# Fitting a helical minibinder to the phosphatase PhoE

A surface rich in charged and polar groups poses an awkward chemical problem. Water already satisfies those groups, so a binder has to replace the hydrogen bonds it displaces while finding enough nonpolar surface to bury. Here the surface was a site built mostly from loops on the broad specificity phosphatase PhoE from Ekhidna, and the binder was a helical protein of 89 residues.

Target sequence: MKKHLITILLFTFAIITFAQNQTTFILVRHAEKAIDGTDNPPLNDAGMERANYLADLLKNQDITALYATPFTRTKKTLQPIADQQELSITEYAPSDKDEWLKSVVKKHAGGTIVISGHSNTIPGLANALLGEEKFEQFDDSDYSNLLIIVIDKVGEGKLVRLKF

Starting binder: MSLAERLLARREIRRALRELERLLDRGASEARVRAFIRAAFKRFSDLPMEMIARLIEEMIEIVRRVAGDSEMGRRLIEGLEEKLEMFRR

Predicted starting complex, target first:
Amino acid sequence: MKKHLITILLFTFAIITFAQNQTTFILVRHAEKAIDGTDNPPLNDAGMERANYLADLLKNQDITALYATPFTRTKKTLQPIADQQELSITEYAPSDKDEWLKSVVKKHAGGTIVISGHSNTIPGLANALLGEEKFEQFDDSDYSNLLIIVIDKVGEGKLVRLKF
Amino acid sequence: MSLAERLLARREIRRALRELERLLDRGASEARVRAFIRAAFKRFSDLPMEMIARLIEEMIEIVRRVAGDSEMGRRLIEGLEEKLEMFRR
């Protein structure tokens, strides 16, 4: 109940703020991974549940684009959204965060963009959108950050930080 | 992946690593070195992730050895280490 109420309120708020060509970024670390001894593990059961929950949270938002690093776990974190909203997942591996984010805004201006990444890389994307060093690397056990950043321009974002 | 395919891929990787070393030895610009590194990752993108992780490690070894005392080398290593860490995190 409470999580669904928060979800509805947040997306209603995001839709309202969207009216003036603002672009919304939703940044998450990949969900919980299996421990299978490989460099590219899939999600474990908790991770699949978290990925499904993320899609449920976003079900009433028109998602414009999905981006994931080229890892199974980051792509699978977004797969329920992709299936639900009939979107493809675009791979990314930015070497220049500012230039890449500006290109994403140019391509998807006014939209809602979900980005899945890693505990050591999502903080940097968030900081670039905000224009300040607000986030350090996430704790390796923390899969719960839901960073909503609404921008007119990269580097001038406004943050709503939730846990999910 | 067959043994033959693995050996061929390793040969191609070693060739790319020798070219990276040569670029650094000749004082190529950071932009040119970064473009080479991006092209190499694109070229090898279909290889098993363990081979890509090892490729990253080998690039770090080369940059540290040849340009590790330079600002360019430190920035290149930082980016390569961030890429390698994605495999773990």

All structures and binding effects described here were computed, and none was measured. Each step edited the best design so far, which I call the baseline.

## Helix 4 and the C-terminus

Step 1 was R88→F/R89→K. The backbone of binder R88 hydrogen-bonded to target K33. The terminal R89 bonded through its backbone to target R29 and H30, and through its side chain to S119 and the F138 backbone, while resting against N120, Q137 and D140. Due to these edits, the predicted interaction was severely undermined. The variant could not be placed reliably on the target, and neither edit could be blamed alone.

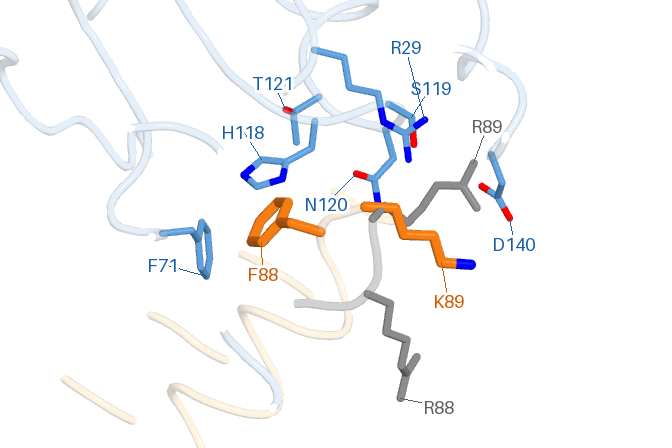
Binder edits R88→F/R89→K are shown near target R29, H118, S119 and D140, with old side chains gray, new ones orange and target residues blue. Throughout, dashed lines are the polar contacts of just the one model drawn; the text goes by what most predictions agree on, which may be fewer bonds.

Step 2 tried E82→F/E85→D. Binder E82 lay against target T121 and made a backbone hydrogen bond to N120, which binder E85 only grazed. As for this pair, the binder ended up binding far worse in the prediction. No dependable pose emerged. Aspartate is a poorer helix former than glutamate, which may have contributed.

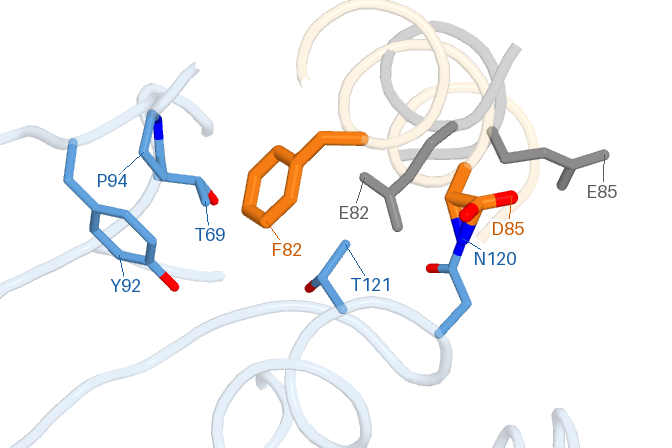
Binder edits E82→F/E85→D appear with target Y92, P94, N120 and T121.

Step 3, R89→H, changed only the terminal arginine that reached target S119, Q137 and D140. The predicted outcome was a loss of binding. The histidine's contacts were uncertain, but its shorter reach may have mattered in this starting interface.

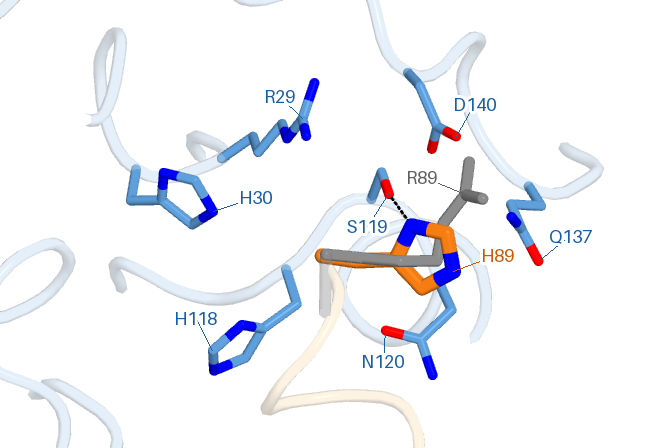
Binder R89→H is drawn among target R29, H30, S119, Q137 and D140.

## Across the helical bundle

Step 4 combined R38→F in helix 2 with K83→E in helix 4. The old side chains brushed target S95 and A93, respectively. With these edits, the computed affinity fell steeply. There was no trustworthy pose, and such light original contacts did not explain the drop.

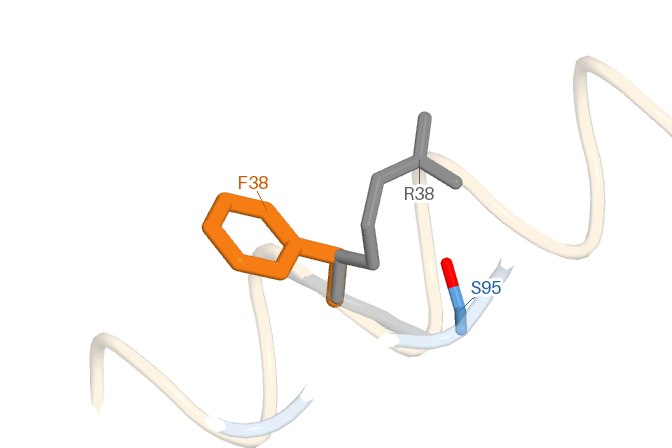
Binder R38→F is shown beside target S95, with the variant laid onto the baseline pose.

Step 5 was K83→I/F87→K. Binder K83 just reached target A93, whereas F87 packed against target D39 and F71 and bonded through its backbone to R73. Built from the baseline, this variant was predicted to be much the weaker binder. Its placement was unresolved. I suspected the cost of putting a charge against an aromatic ring, though the edits were not separated.

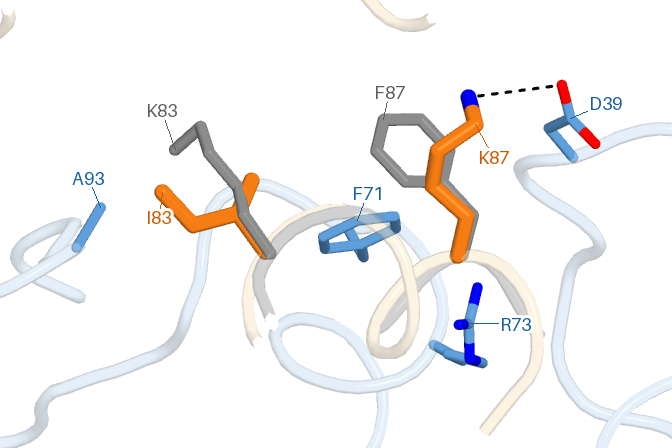
Binder edits K83→I/F87→K appear with target D39, F71, R73 and A93.

Step 6 made R6→A/K42→Y, in helices 1 and 2, where neither old residue kept a steady contact with the target. Due to this pair, the modelled interaction was badly undermined. No convincing pose remained, and the contacts offered no explanation.

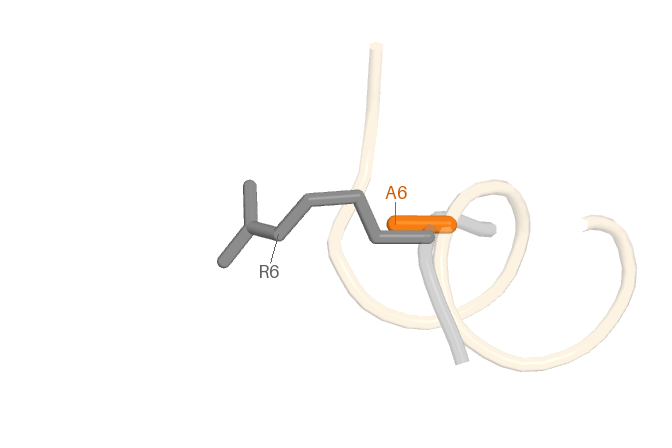
Binder R6→A is overlaid on the baseline pose, with no target residue near enough to draw.

## The binder's tail and the patch around target F71

Step 7, R89→N, again replaced the arginine lying along target N120, Q137 and D140. The binder ended up with worse predicted binding and no settled position. Asparagine can form hydrogen bonds, but like histidine it may have been too short to stand in for arginine in this baseline.

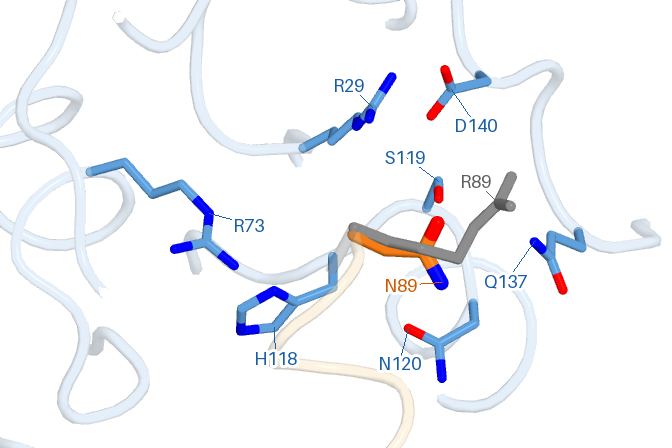
Binder R89→N is shown with target R29, S119, N120, Q137 and D140.

Step 8 was F87→L, at the ring that sat against target D39 and F71. The computed outcome was a large loss of binding, leaving the starting design as the baseline. The new contacts could not be assigned. Since leucine is also hydrophobic, the size or flat face of phenylalanine probably mattered.

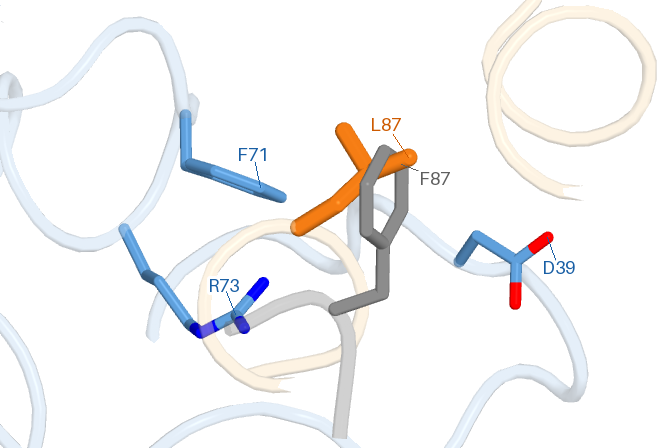
Binder F87→L is superposed on the baseline pose near target D39, F71 and R73.

## The target's S95 loop and F71 patch

Step 9, R38→D, reversed the charge of the helix 2 residue that skimmed target S95. With this edit, the predicted affinity rose sharply, and the variant became the baseline. Binder D38 hydrogen-bonded to both the backbone and the side chain of S95. Elsewhere, binder R34 gained a bond to the S95 backbone, K83 bonded to the backbone of target A93, and E85 settled against target N120. A short carboxylate is well suited to accepting bonds from a neighbouring amide and hydroxyl, and it probably fixed helix 2 against this loop.

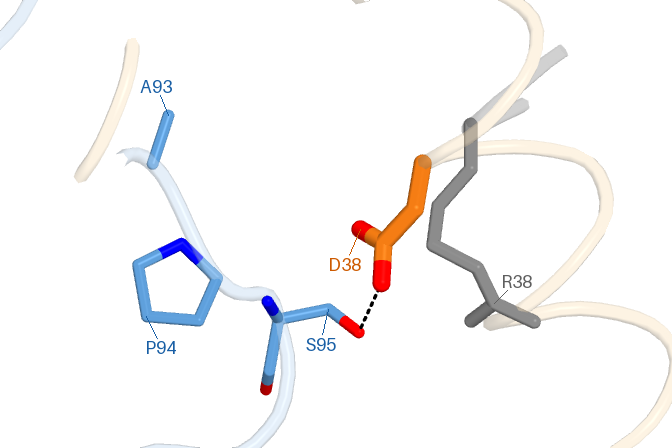
Binder R38→D is drawn beside target A93, P94 and S95.

Step 10 repeated F87→L, now with D38 present and the phenylalanine still against target D39 and F71. The variant was predicted to be by far the weaker binder, again without a reliable pose. The new hold on S95 apparently could not make up for the missing ring.

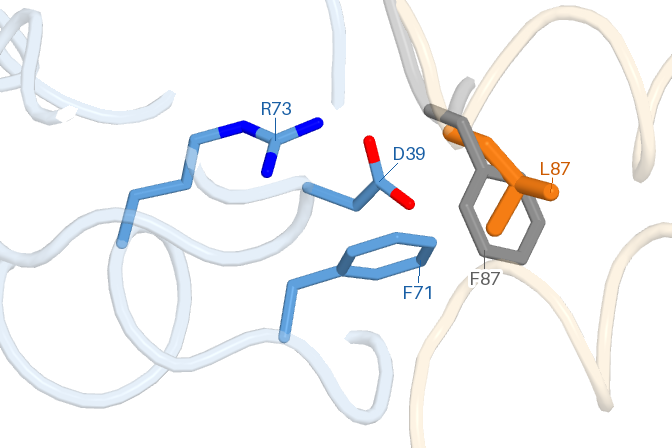
Binder F87→L appears with target D39, F71 and R73.

Step 11 was R34→H, one helical turn from D38. The arginine leaned on target S95 and hydrogen-bonded to its backbone. Due to this edit, the modelled interaction was reinforced, and H34 was carried forward. Histidine kept the packing on S95 but gave up the hydrogen bond, so the contacts did not explain the gain. Perhaps a compact side chain cost less to immobilize.

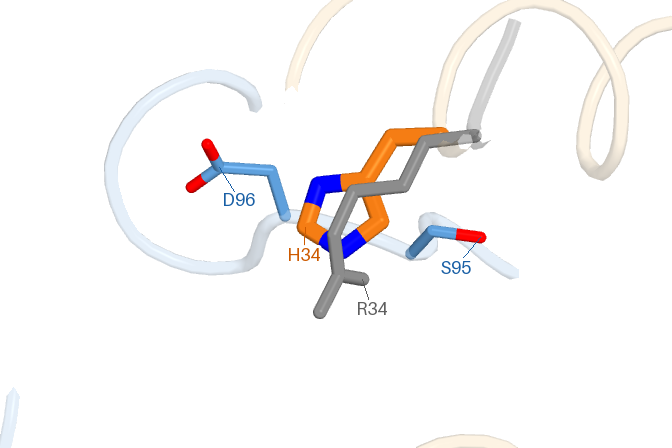
Binder R34→H is shown next to target S95 and D96.

## Polar contacts of helices 4 and 2

Step 12, R88→W, altered a residue that engaged target K33 through its backbone. As for this edit, the binder ended up binding much worse in the calculation. It could not be positioned with confidence. Tryptophan offers the same backbone groups, so the original contact left the loss unexplained.

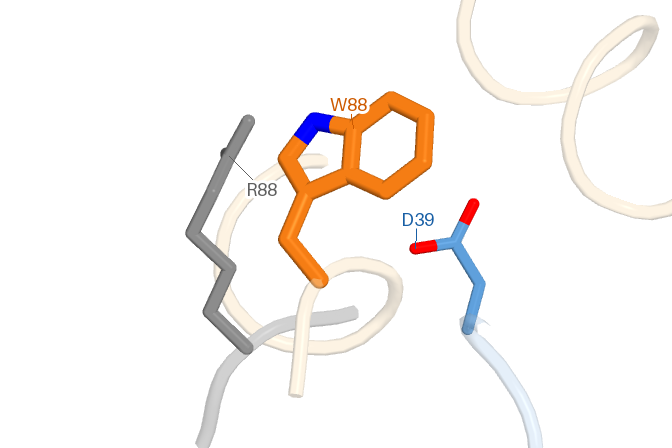
Binder R88→W is laid onto the baseline pose near target D39.

Step 13, D38→E, added a methylene to the aspartate that nestled against target P94 and S95 and hydrogen-bonded to the serine. The predicted outcome was a heavy loss of binding. Glutamate still bonded to the backbone and side chain of S95, but the packing was gone. I inferred that aspartate's value lay in making those bonds while holding the loop close.

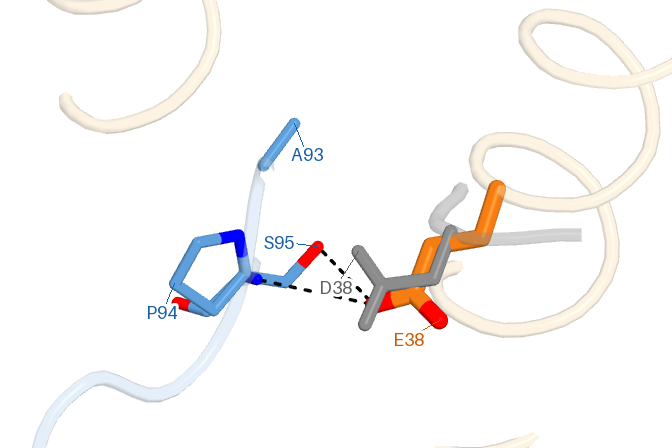
Binder D38→E appears with target A93, P94 and S95.

## Around target N120, R29 and P70

Step 14 was E50→Y/E85→S. Binder E50, in helix 3, made glancing contact with target D39, and E85 rested on target N120. With these edits, the expected affinity fell a long way. Y50 remained marginal and S85 hydrogen-bonded to N120, but the backbone bonds from binder M86 to target H118 and from binder F87 to target R73 disappeared. The end of helix 4 may have shifted, although either edit could have been responsible.

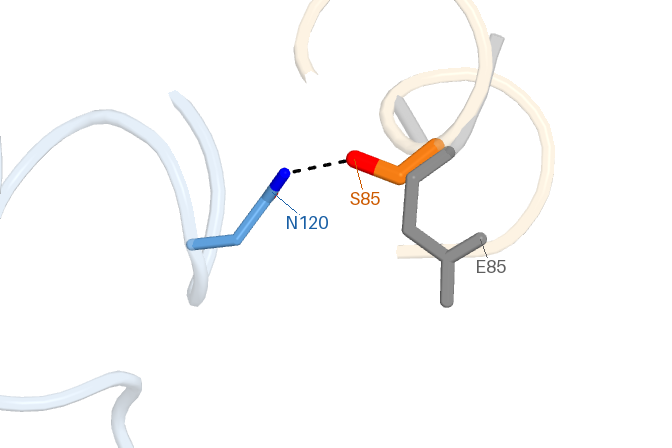
Binder E85→S is drawn beside target N120.

Step 15 made F87→N/R89→D. Binder F87 still touched target D39, F71 and R73. R89 bonded through its backbone to target R29 and H30, lay against N120 and Q137, and formed a salt bridge with D140. Against the baseline, the variant was predicted to be a far weaker binder.

Yet D89 was well connected, with a salt bridge to target R29, hydrogen bonds to H30, R73 and S119, and packing that included H118. Binder H34 also gained a bond to target S95, and M86 reached target T69. N87 kept only the contact with F71. The added polar contacts may not have repaid the cost of shedding water, and the leucine results suggested that losing F87 could have been damaging enough alone.

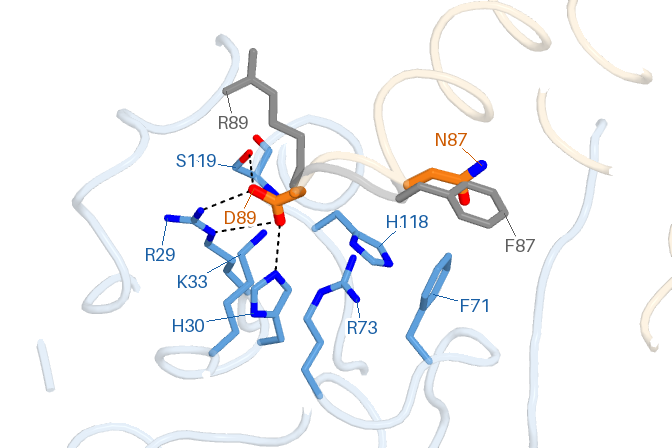
Binder edits F87→N/R89→D are shown among target R29, H30, F71, R73 and S119.

Step 16 was K42→I/E85→G. Binder K42 had no persistent partner on the target, while E85 lay against target N120. Due to these edits, the predicted interaction was reinforced, and both entered the baseline. I42 packed against target P70, E91 and Y92, and its binder neighbour F41 gained contacts with target P70, F71 and A93. G85 scarcely reached N120. A broader nonpolar face on helix 2 seemed a likely reason, but no variant separated the isoleucine's contribution from the glycine's.

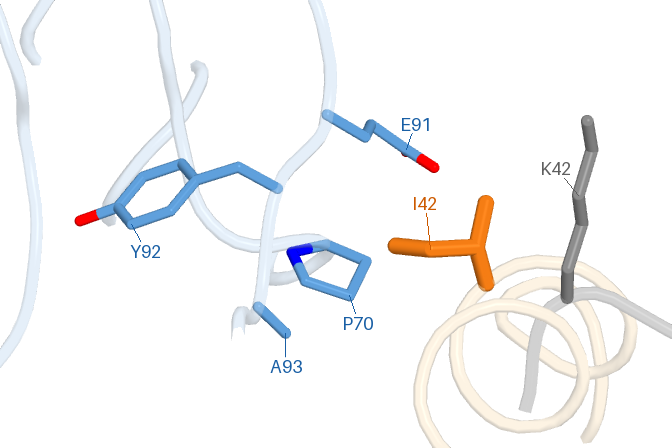
Binder K42→I appears with target P70, E91, Y92 and A93.

Step 17 tried D46→Y/R89→H. Binder D46, in a loop, had no lasting target contact. R89 by now held only its backbone bonds to target R29 and H30 and its packing against N120. The binder ended up with about the same predicted binding, so the baseline stood. Y46 found no steady partner, while H89 kept the H30 and N120 contacts, lost the R29 bond and hydrogen-bonded to target D140. Histidine had been costly in step 3. A better seated helix 2 may have reduced the reliance on the tail, though compensation by Y46 could not be excluded.

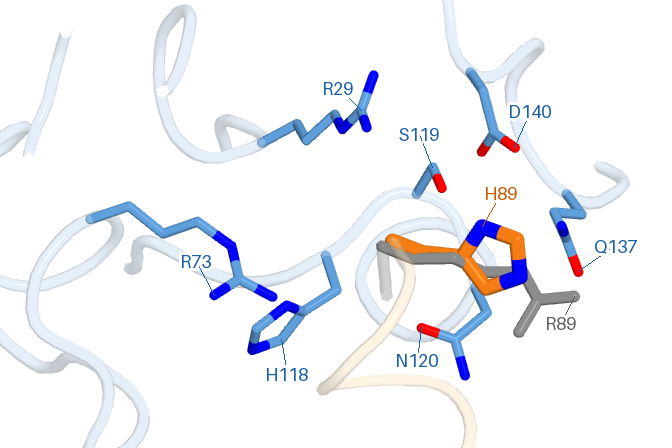
Binder R89→H is drawn with target R29, S119, N120, Q137 and D140.

## The interface as a whole

The best design came from step 16 and carried R34→H/R38→D/K42→I/E85→G. It was predicted to bind far better than the starting design, with a confidently modelled interface.

Final binder: MSLAERLLARREIRRALRELERLLDRGASEARVHAFIDAAFIRFSDLPMEMIARLIEEMIEIVRRVAGDSEMGRRLIEGLEEKLGMFRR

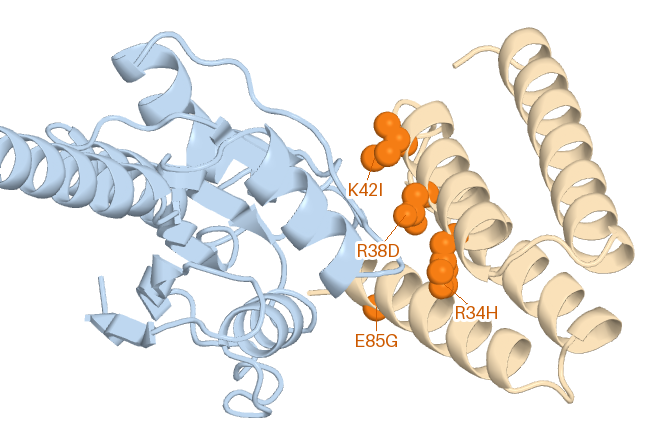
The final complex is shown with the target pale blue, the binder pale orange and the side chains that differ from the start as orange spheres.

On helix 2, the predictions favored a short hydrogen-bond acceptor at binder position 38, tight against target P94 and S95. Aspartate served far better than either arginine or glutamate, and histidine was preferred to arginine at nearby position 34. Further along, they favored nonpolar packing from F41 and I42 around target P70, with the caveat that I42 arrived together with G85.

On helix 4, they favored an aromatic F87 against target F71. Its neighbour M86, never edited, packed among target T69, F71, H118 and T121, and both binder residues bonded through their backbones to target R73. In the final model, binder E82 formed a salt bridge with target K97, and K83 bonded to target A93 and S95. Both looked worth keeping, although they were changed only in paired edits. Arginine remained the safest choice at positions 88 and 89, with histidine tolerated at 89 only in the later design, alongside Y46.

The predictions argued against removing the ring at 87, lengthening the acid at 38 and placing a bulky aromatic at 88. They also gave no reward for extra polar contacts when these came at the expense of existing packing or backbone hydrogen bonds.